The target is a eukaryotic protein containing the C-terminal domain of large ribosomal subunit protein bL12. Its site is a helical surface where exposed hydrophobic side chains lie among charged ones, mostly lysines.

Target sequence: MAMAMPAKGMSPGTTSASSAPPTETAPPVEKKEKTEFEVKLESFTPEGKIKVIKEVRSITNLGLKEAKELVEKAPIVVKSNVPKADAEAMKKQLEAAGAKVALE

The binder is a nanobody that starts as: EVQLVESGGGLVQPGGSLTLSCAASGFTFSDYVMAWYRQAPGKKRELVAGIFDDGVTVYMDSVKGRFTISRDNAKNSVYLQMNSLRAEDTAVYYCATLPDSIRNGPLVWGQGTLVTVSS

Folding the sequences together gives this model.
Amino acid sequence: MAMAMPAKGMSPGTTSASSAPPTETAPPVEKKEKTEFEVKLESFTPEGKIKVIKEVRSITNLGLKEAKELVEKAPIVVKSNVPKADAEAMKKQLEAAGAKVALE
Amino acid sequence: EVQLVESGGGLVQPGGSLTLSCAASGFTFSDYVMAWYRQAPGKKRELVAGIFDDGVTVYMDSVKGRFTISRDNAKNSVYLQMNSLRAEDTAVYYCATLPDSIRNGPLVWGQGTLVTVSS
């Protein structure tokens, strides 16, 4: 049974919680070492707007209309709760398209 | 190979209208974003309007409400209807596309067509 907790045996949505991540070696990480980032689109070149929209669609899985609207609202966070490695890859892709990107 | 041929530029008075046309060949036109860019003297080339394969359009702020981009996939053509033209709209206008639908390469664009808005 796990029993006493069929739907909540582990926090819902974290099946890997059954093993403490080895990375939880409890380093005395002091402040602000983030494990998740927001990918913020700050601006983009006029030439690159089309490319940036294509990349945002890919990153967010939005439709083209929604991605266009998101990009046009810059400065704006385009994706939240992104692991560091993924956030850096997204930043790189957006910068190649002509965007200025911050990870926050 | 991608080819883009612009037409429709000319001299027009302020408040006037022009329609630019772009005939495209060498790729599956209906699958690609098409765009109009412009470059005024002494300025960098800038996006004017774009139209994606599903019909979603984008415009720069200064042309919203005055310019309309459209495409006709049966004719492999994209158009820019320009109304209420102003002196600041004077530029060489370029038809453009991204030839790689998966990844960003440089834009491919044509030779340009000159639009002059002047009394």

Numbering is sequential along each chain and follows no antibody scheme. Nothing here is measured: all structures and effects on binding are computed predictions.

In the starting model, the binder's CDR2 loop lies against target Ile50, Ile53, Leu64, Lys65 and Lys68, while CDR3 meets target Lys51, Lys54 and Glu55. CDR1 and the framework add contacts around target Glu47 and Ile50. Each step makes one or more swaps in the working design, the best so far, and is judged against it.

## Step 1: Binder Thr57

The swap is threonine 57 to alanine in CDR2, where the threonine's backbone hydrogen-bonds to target Lys68. It is predicted to destabilize the complex and is dropped. The variant has no reliable pose. Alanine could make the same backbone bond, so threonine's branched side chain may help by holding the strand in shape.

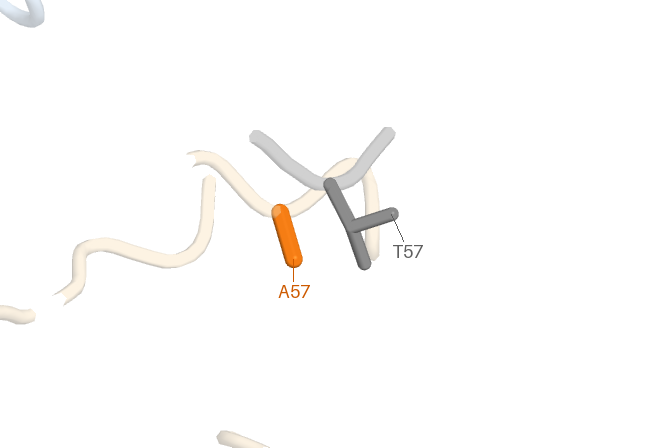
Threonine 57 to alanine, with the old side chain gray and the new one orange; target residues, blue in close-ups, are too distant to appear here. These views use one predicted model apiece and draw its polar contacts as dashes; the text goes by what most predictions agree on, which may be fewer bonds.

## Step 2: Binder Leu107

Leucine 107 to tryptophan changes a CDR3 residue that rests against target Lys51. This is predicted to stabilize the complex, and it enters the working design. Trp107 lies against target Ile50, while binder Val58 also reaches that isoleucine and binder Phe52 reaches target Lys54. The larger ring probably covers more of the hydrophobic patch.

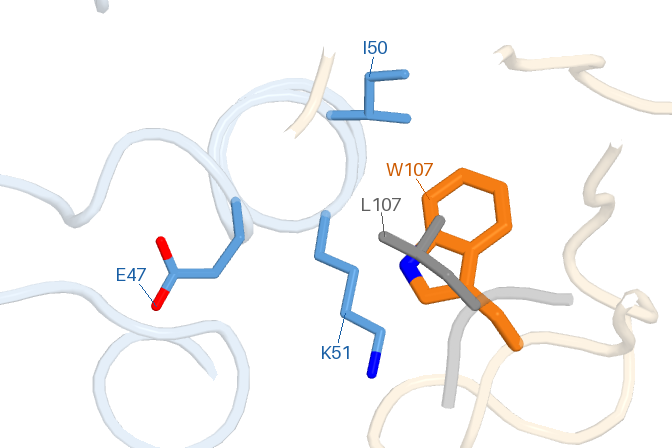
Leucine 107 to tryptophan, with target Glu47, Ile50 and Lys51.

## Step 3: Binder Val58

Valine 58 to alanine shortens a CDR2 side chain touching target Ile50 and Lys68. Predicted stability is about the same, so valine stays. Ala58 only grazes target Lys49, Ile50 and Ile53, but binder Leu47 and Tyr59 gain contacts with target Lys49, which may offset the lost packing.

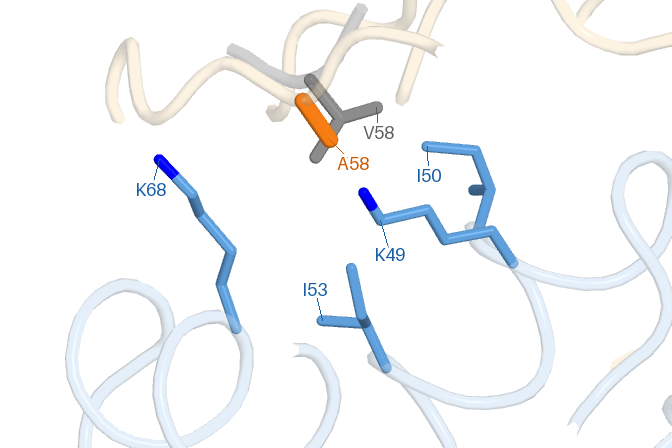
Valine 58 to alanine, with target Lys49, Ile50, Ile53 and Lys68.

## Step 4: Binder Val56

Valine 56 to arginine replaces a CDR2 contact with target Leu64 and Lys65. The swap is predicted to destabilize the complex greatly and is discarded. No dependable pose emerges, but a long, positive side chain probably fits poorly beside a leucine and several lysines.

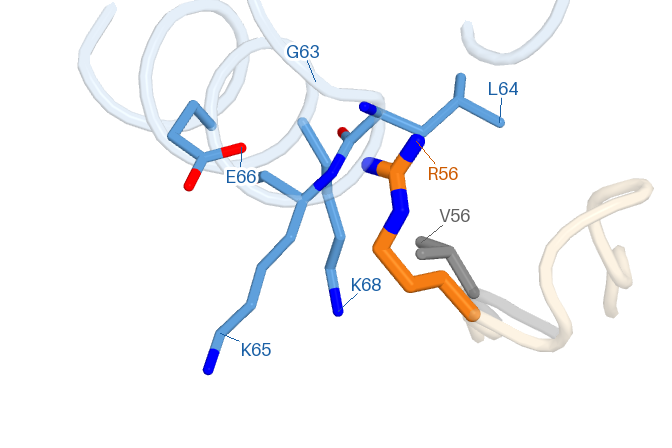
Valine 56 to arginine, overlaid on the earlier pose near target Leu64, Lys65 and Lys68.

## Step 5: Binder Phe52

In CDR2, phenylalanine 52 to leucine removes a ring that touches target Ile50, Ile53, Lys54 and Leu64. Strong destabilization is predicted, and phenylalanine stays. The variant cannot be placed with confidence. Since leucine is also hydrophobic, the ring's size and flat shape seem to matter.

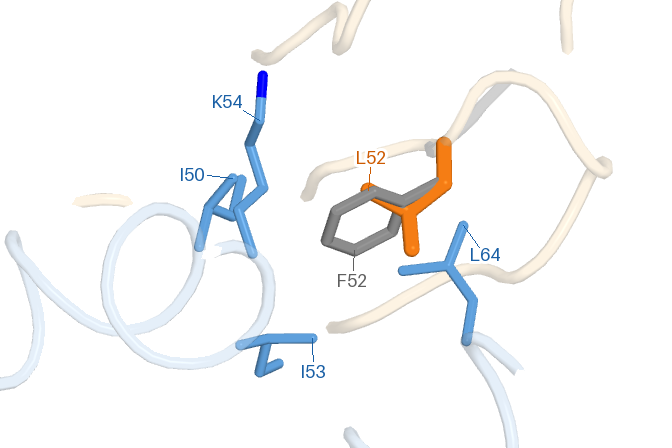
Phenylalanine 52 to leucine, overlaid on the earlier pose with target Ile50, Ile53, Lys54 and Leu64.

## Step 6: Binder Arg103 and Trp107

CDR3 takes two swaps, arginine 103 to tyrosine and tryptophan 107 to isoleucine. The arginine forms a salt bridge with target Glu55 and a hydrogen bond to target Ser58, and the tryptophan covers target Ile50. Together the swaps are predicted to destabilize the complex, so neither is kept. The pose is uncertain, and losing either the charge pair or the broad ring could be responsible.

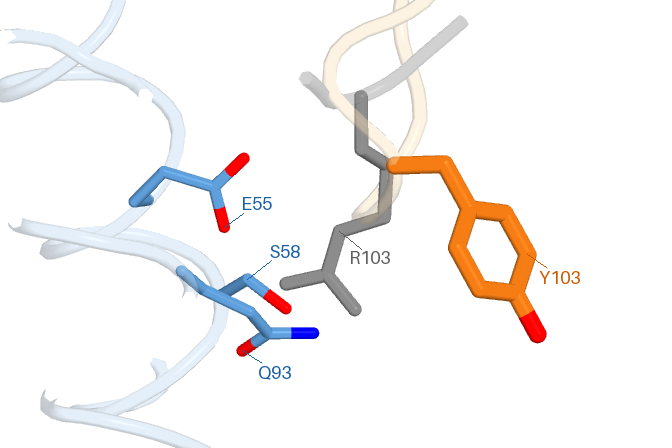
Arginine 103 to tyrosine, with target Glu55, Ser58 and Gln93.

## Step 7: Binder Gly50, Asp54 and Val56

This step combines glycine 50 to isoleucine, aspartate 54 to methionine and valine 56 to tryptophan in CDR2. The glycine brushes target Ile50, the aspartate touches target Leu64, and the valine meets target Leu64 and Lys65. The set is predicted to destabilize the complex severely and is dropped. There is no trustworthy pose, though three larger side chains may overcrowd this face.

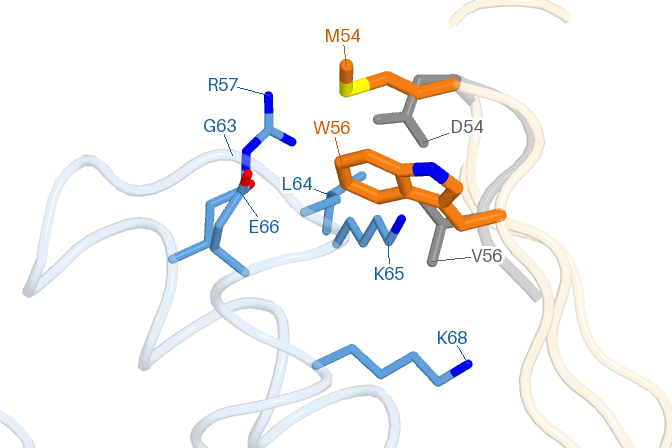
Valine 56 to tryptophan and aspartate 54 to methionine, overlaid on the earlier pose near target Arg57, Leu64 and Lys65.

## Step 8: Binder Asp54

Aspartate 54 to tryptophan alters a CDR2 neighbor of target Leu64. The prediction is a large destabilization, so the working design is unchanged. No clear pose results. The bulky ring may not fit, and it removes a negative charge near target Arg57.

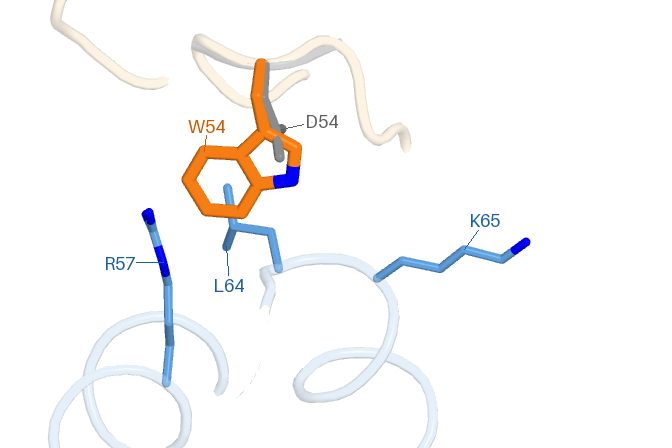
Aspartate 54 to tryptophan, overlaid on the earlier pose with target Arg57, Leu64 and Lys65.

## Step 9: Binder Asp31, Asp53 and Asp54

The swaps are aspartate 31 to lysine in CDR1, with aspartate 53 to histidine and aspartate 54 to glutamate in CDR2. Binder Asp31 has no steady contact, Asp53 grazes target Arg57 and Leu64, and Asp54 rests on that leucine. The trio is predicted to stabilize the complex and is carried forward.

Binder Glu54 keeps the leucine contact and adds a salt bridge to target Arg57, while Lys31 and His53 find no lasting partner. The backbones of binder Tyr59 and Pro99 gain hydrogen bonds to target Lys49 and Lys54, respectively. Glutamate's extra reach is a plausible cause, but no swap is isolated.

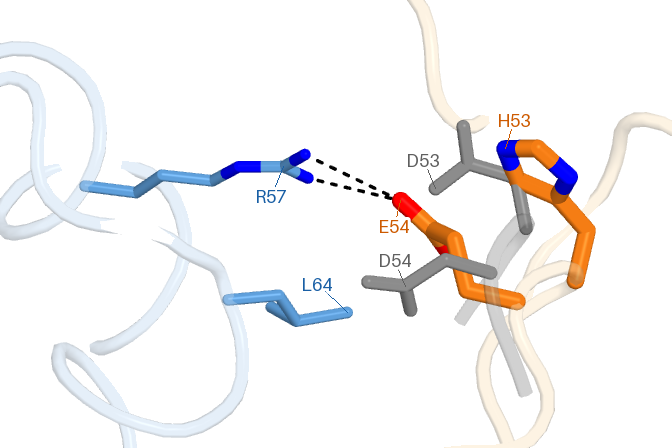
Aspartate 54 to glutamate and aspartate 53 to histidine, with target Arg57 and Leu64.

## Step 10: Binder Pro99 and Arg103

Proline 99 to aspartate accompanies arginine 103 to serine in CDR3. The proline's backbone hydrogen-bonds to target Lys54, and the arginine lies along target Lys54, Glu55 and Ser58, forming a salt bridge with the glutamate. The pair is predicted to stabilize the complex and joins the working design.

Binder Ser103 hydrogen-bonds to target Glu55. Asp99 only skims target Lys54, but binder Leu98 and Asp100 now press against it. Binder Phe52 and Val58 lose contact with target Ile50, as does Trp107 with target Lys51. The loop may settle better around target Lys54, though neither swap can be credited alone.

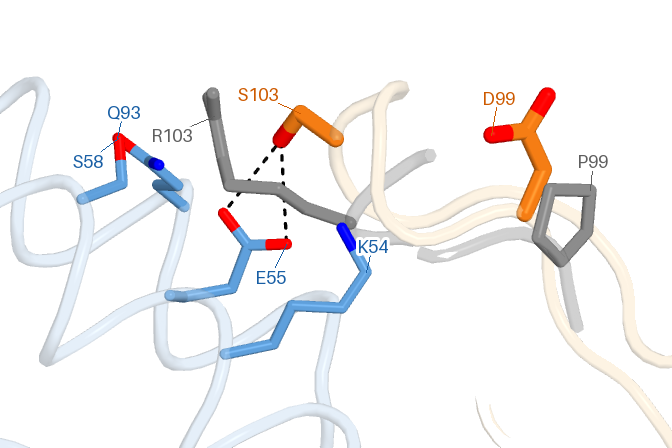
Arginine 103 to serine and proline 99 to aspartate, with target Lys54, Glu55 and Ser58.

## Step 11: Binder Phe52 and Val56

CDR2 receives phenylalanine 52 to arginine and valine 56 to aspartate. The ring touches target Ile53 and Leu64, and the valine touches target Leu64 and Lys65. These swaps are predicted to destabilize the complex sharply and are set aside. The pose is unresolved, but burying charges against hydrophobic side chains is probably costly.

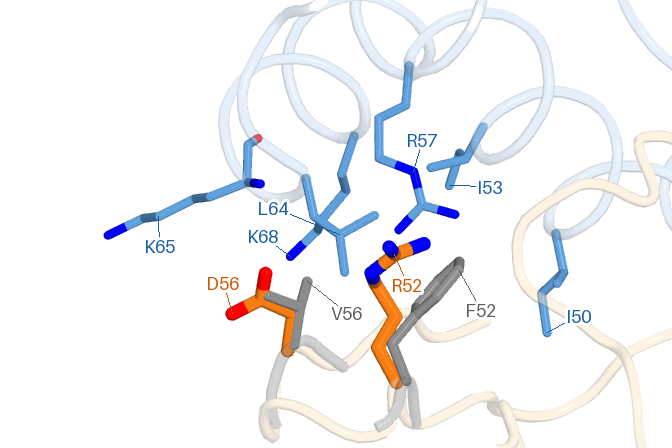
Phenylalanine 52 to arginine and valine 56 to aspartate, overlaid on the earlier pose near target Ile53, Leu64 and Lys65.

## Step 12: Binder Val56, Val58 and Trp107

Valine 56 to isoleucine and valine 58 to alanine in CDR2 come with tryptophan 107 to isoleucine in CDR3. In that order, the old residues touch target Leu64 and Lys65; Lys49, Ile53 and Lys68; and Ile50. A large destabilization is predicted, and none is kept. No reliable pose is available. Ala58 is tolerated in step 3, which casts suspicion on the other two, although the working design has since changed.

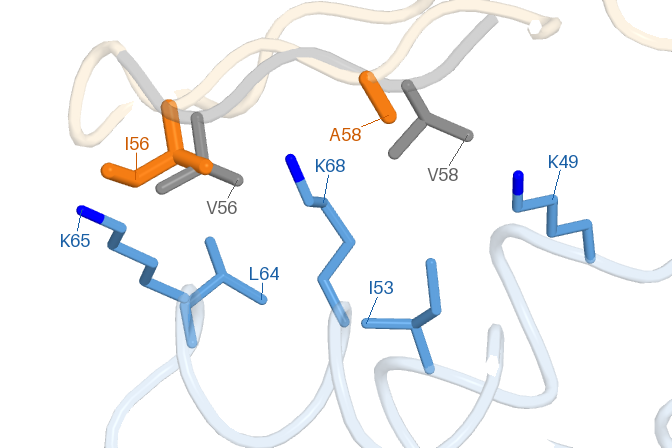
Valine 58 to alanine and valine 56 to isoleucine, with target Lys49, Ile53, Leu64, Lys65 and Lys68.

## Step 13: Binder Val56 and Ile102

Here valine 56 to isoleucine in CDR2 is paired with isoleucine 102 to threonine in CDR3. The valine contacts target Leu64 and Lys65, and the backbone of Ile102 hydrogen-bonds to target Lys54. The combination is predicted to destabilize the complex greatly and is dropped.

Binder Thr102 keeps the backbone bond, but Ile56 touches only target Leu64. Binder Phe52 regains target Ile50, while Val58 loses target Ile53, Asp100 stops packing against target Lys54, and Ser103 loses its bond to target Glu55. Either modest swap may shift how both loops sit.

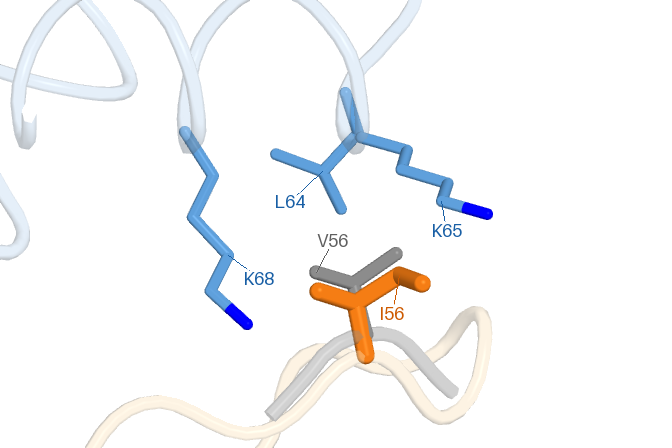
Valine 56 to isoleucine, with target Leu64, Lys65 and Lys68.

## Step 14: Binder Ala35 and Asp100

The swaps are alanine 35 to threonine in CDR1 and aspartate 100 to glutamine in CDR3. The alanine grazes target Ile50. The aspartate forms salt bridges with target Lys54 and Arg57, and also holds that lysine by packing and a backbone hydrogen bond. The pair is predicted to destabilize the complex, so both are discarded.

Binder Thr35, Phe52 and Val58 now pack against target Ile50, but Gln100 scarcely reaches the two basic residues, and binder Asn104 loses hydrogen bonds to target Lys51 and Ala96. The lost polar contacts probably outweigh the added packing.

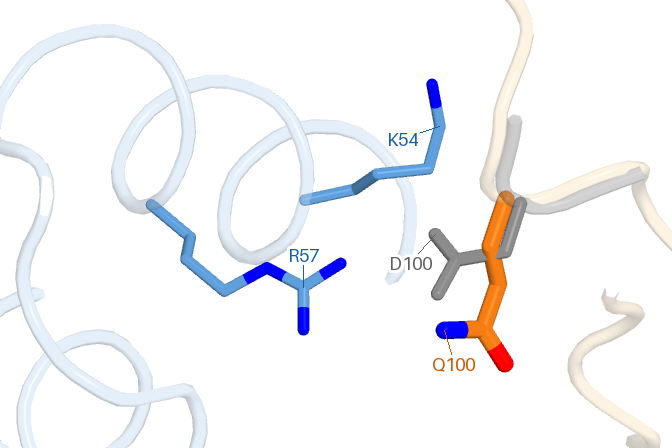
Aspartate 100 to glutamine, with target Lys54 and Arg57.

## Step 15: Binder Leu98 and Asn104

Leucine 98 to glutamine and asparagine 104 to tyrosine both fall in CDR3. The leucine lies against target Lys51 and Lys54, and the asparagine makes hydrogen bonds with target Lys51, Glu55 and the Ala96 backbone. The complex is predicted to be strongly destabilized, and the working design stands.

Binder Gln98 hydrogen-bonds to target Lys54, but Tyr104 has no steady contact and Gly105 loses its backbone bond to target Lys51. Losing the asparagine's network, the leucine's packing or both may explain the result.

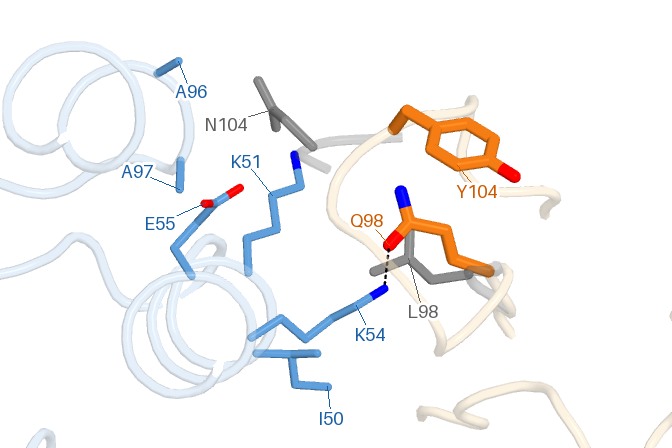
Asparagine 104 to tyrosine and leucine 98 to glutamine, with target Lys51, Lys54, Glu55 and Ala96.

## Step 16: Binder Phe52 and Ser103

Phenylalanine 52 to histidine in CDR2 comes with serine 103 to lysine in CDR3. The phenylalanine meets target Ile53 and Leu64, and the serine hydrogen-bonds to target Glu55. Predicted to destabilize the complex heavily, the pair is dropped. No convincing pose emerges. A smaller, more polar ring probably suits the patch poorly, though the lysine may contribute.

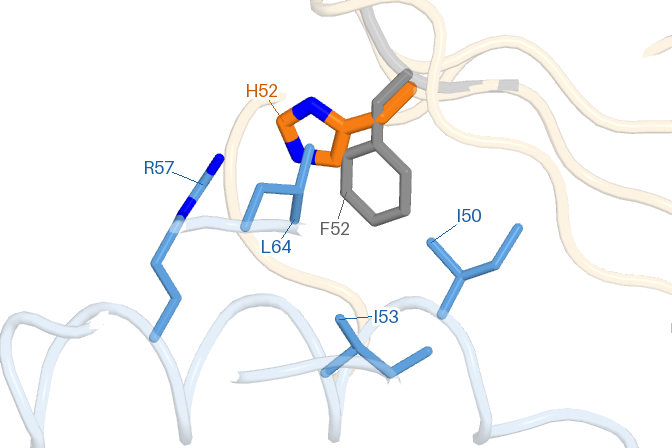
Phenylalanine 52 to histidine, overlaid on the earlier pose with target Ile50, Ile53, Arg57 and Leu64.

## Step 17: Binder Thr57, Asn104 and Trp107

Threonine 57 to tyrosine in CDR2 joins asparagine 104 to leucine and tryptophan 107 to glycine in CDR3. The threonine's backbone bonds to target Lys68, the asparagine bonds to target Lys51, Glu55 and Ala96, and the tryptophan covers target Ile50. The set is predicted to destabilize the complex greatly and is not kept. With the pose uncertain, likely causes include leucine's inability to make side-chain hydrogen bonds and the loss of the tryptophan ring.

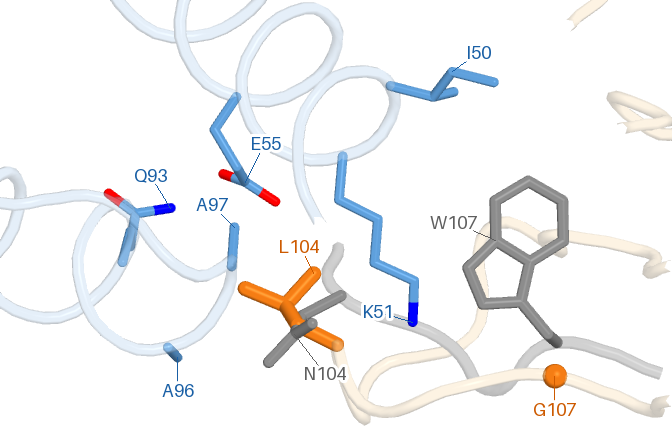
Asparagine 104 to leucine and tryptophan 107 to glycine, with target Ile50, Lys51, Glu55 and Ala96.

## The resulting design

The best design overall is the one from step 10: EVQLVESGGGLVQPGGSLTLSCAASGFTFSKYVMAWYRQAPGKKRELVAGIFHEGVTVYMDSVKGRFTISRDNAKNSVYLQMNSLRAEDTAVYYCATLDDSISNGPWVWGQGTLVTVSS

It carries Lys31, His53, Glu54, Asp99, Ser103 and Trp107. Its complex is predicted to be far more stable than the starting one, with moderate confidence in the modelled interface.

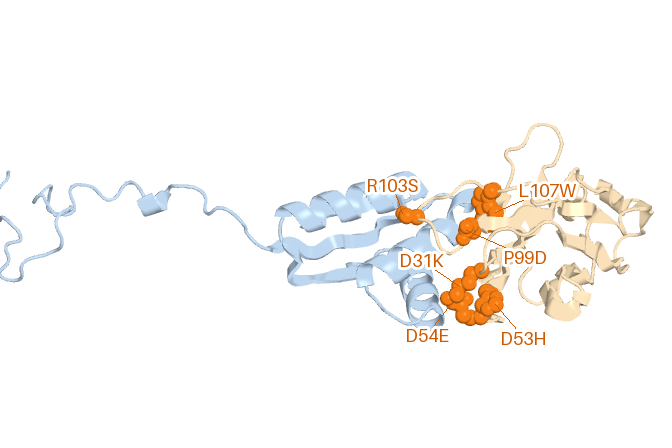
The whole final complex, with the target pale blue, the binder pale orange and side chains that differ from the start as orange spheres.

## What this target wants

The predictions favor closely fitted hydrophobic cover over target Ile50, Ile53 and Leu64. Single swaps support phenylalanine at binder position 52, tryptophan over leucine at 107, and compact valine over arginine at 56. Position 58 appears more tolerant.

Around that patch, they favor acidic and small polar side chains, although this evidence comes mostly from combined swaps. Binder Glu54 pairs with target Arg57, and binder Asp100 with target Lys54 and Arg57. Binder Ser103 and Asn104 supply hydrogen bonds around target Lys51 and Glu55, while binder Leu98 lies along target Lys51 and Lys54.

The predictions disfavor charge at binder positions 52 and 56, large side chains at 54 and 56, smaller replacements for the rings at 52 and 107, and alanine at 57. They also argue against giving up the polar contacts of binder Asp100 and Asn104 for extra hydrophobic packing.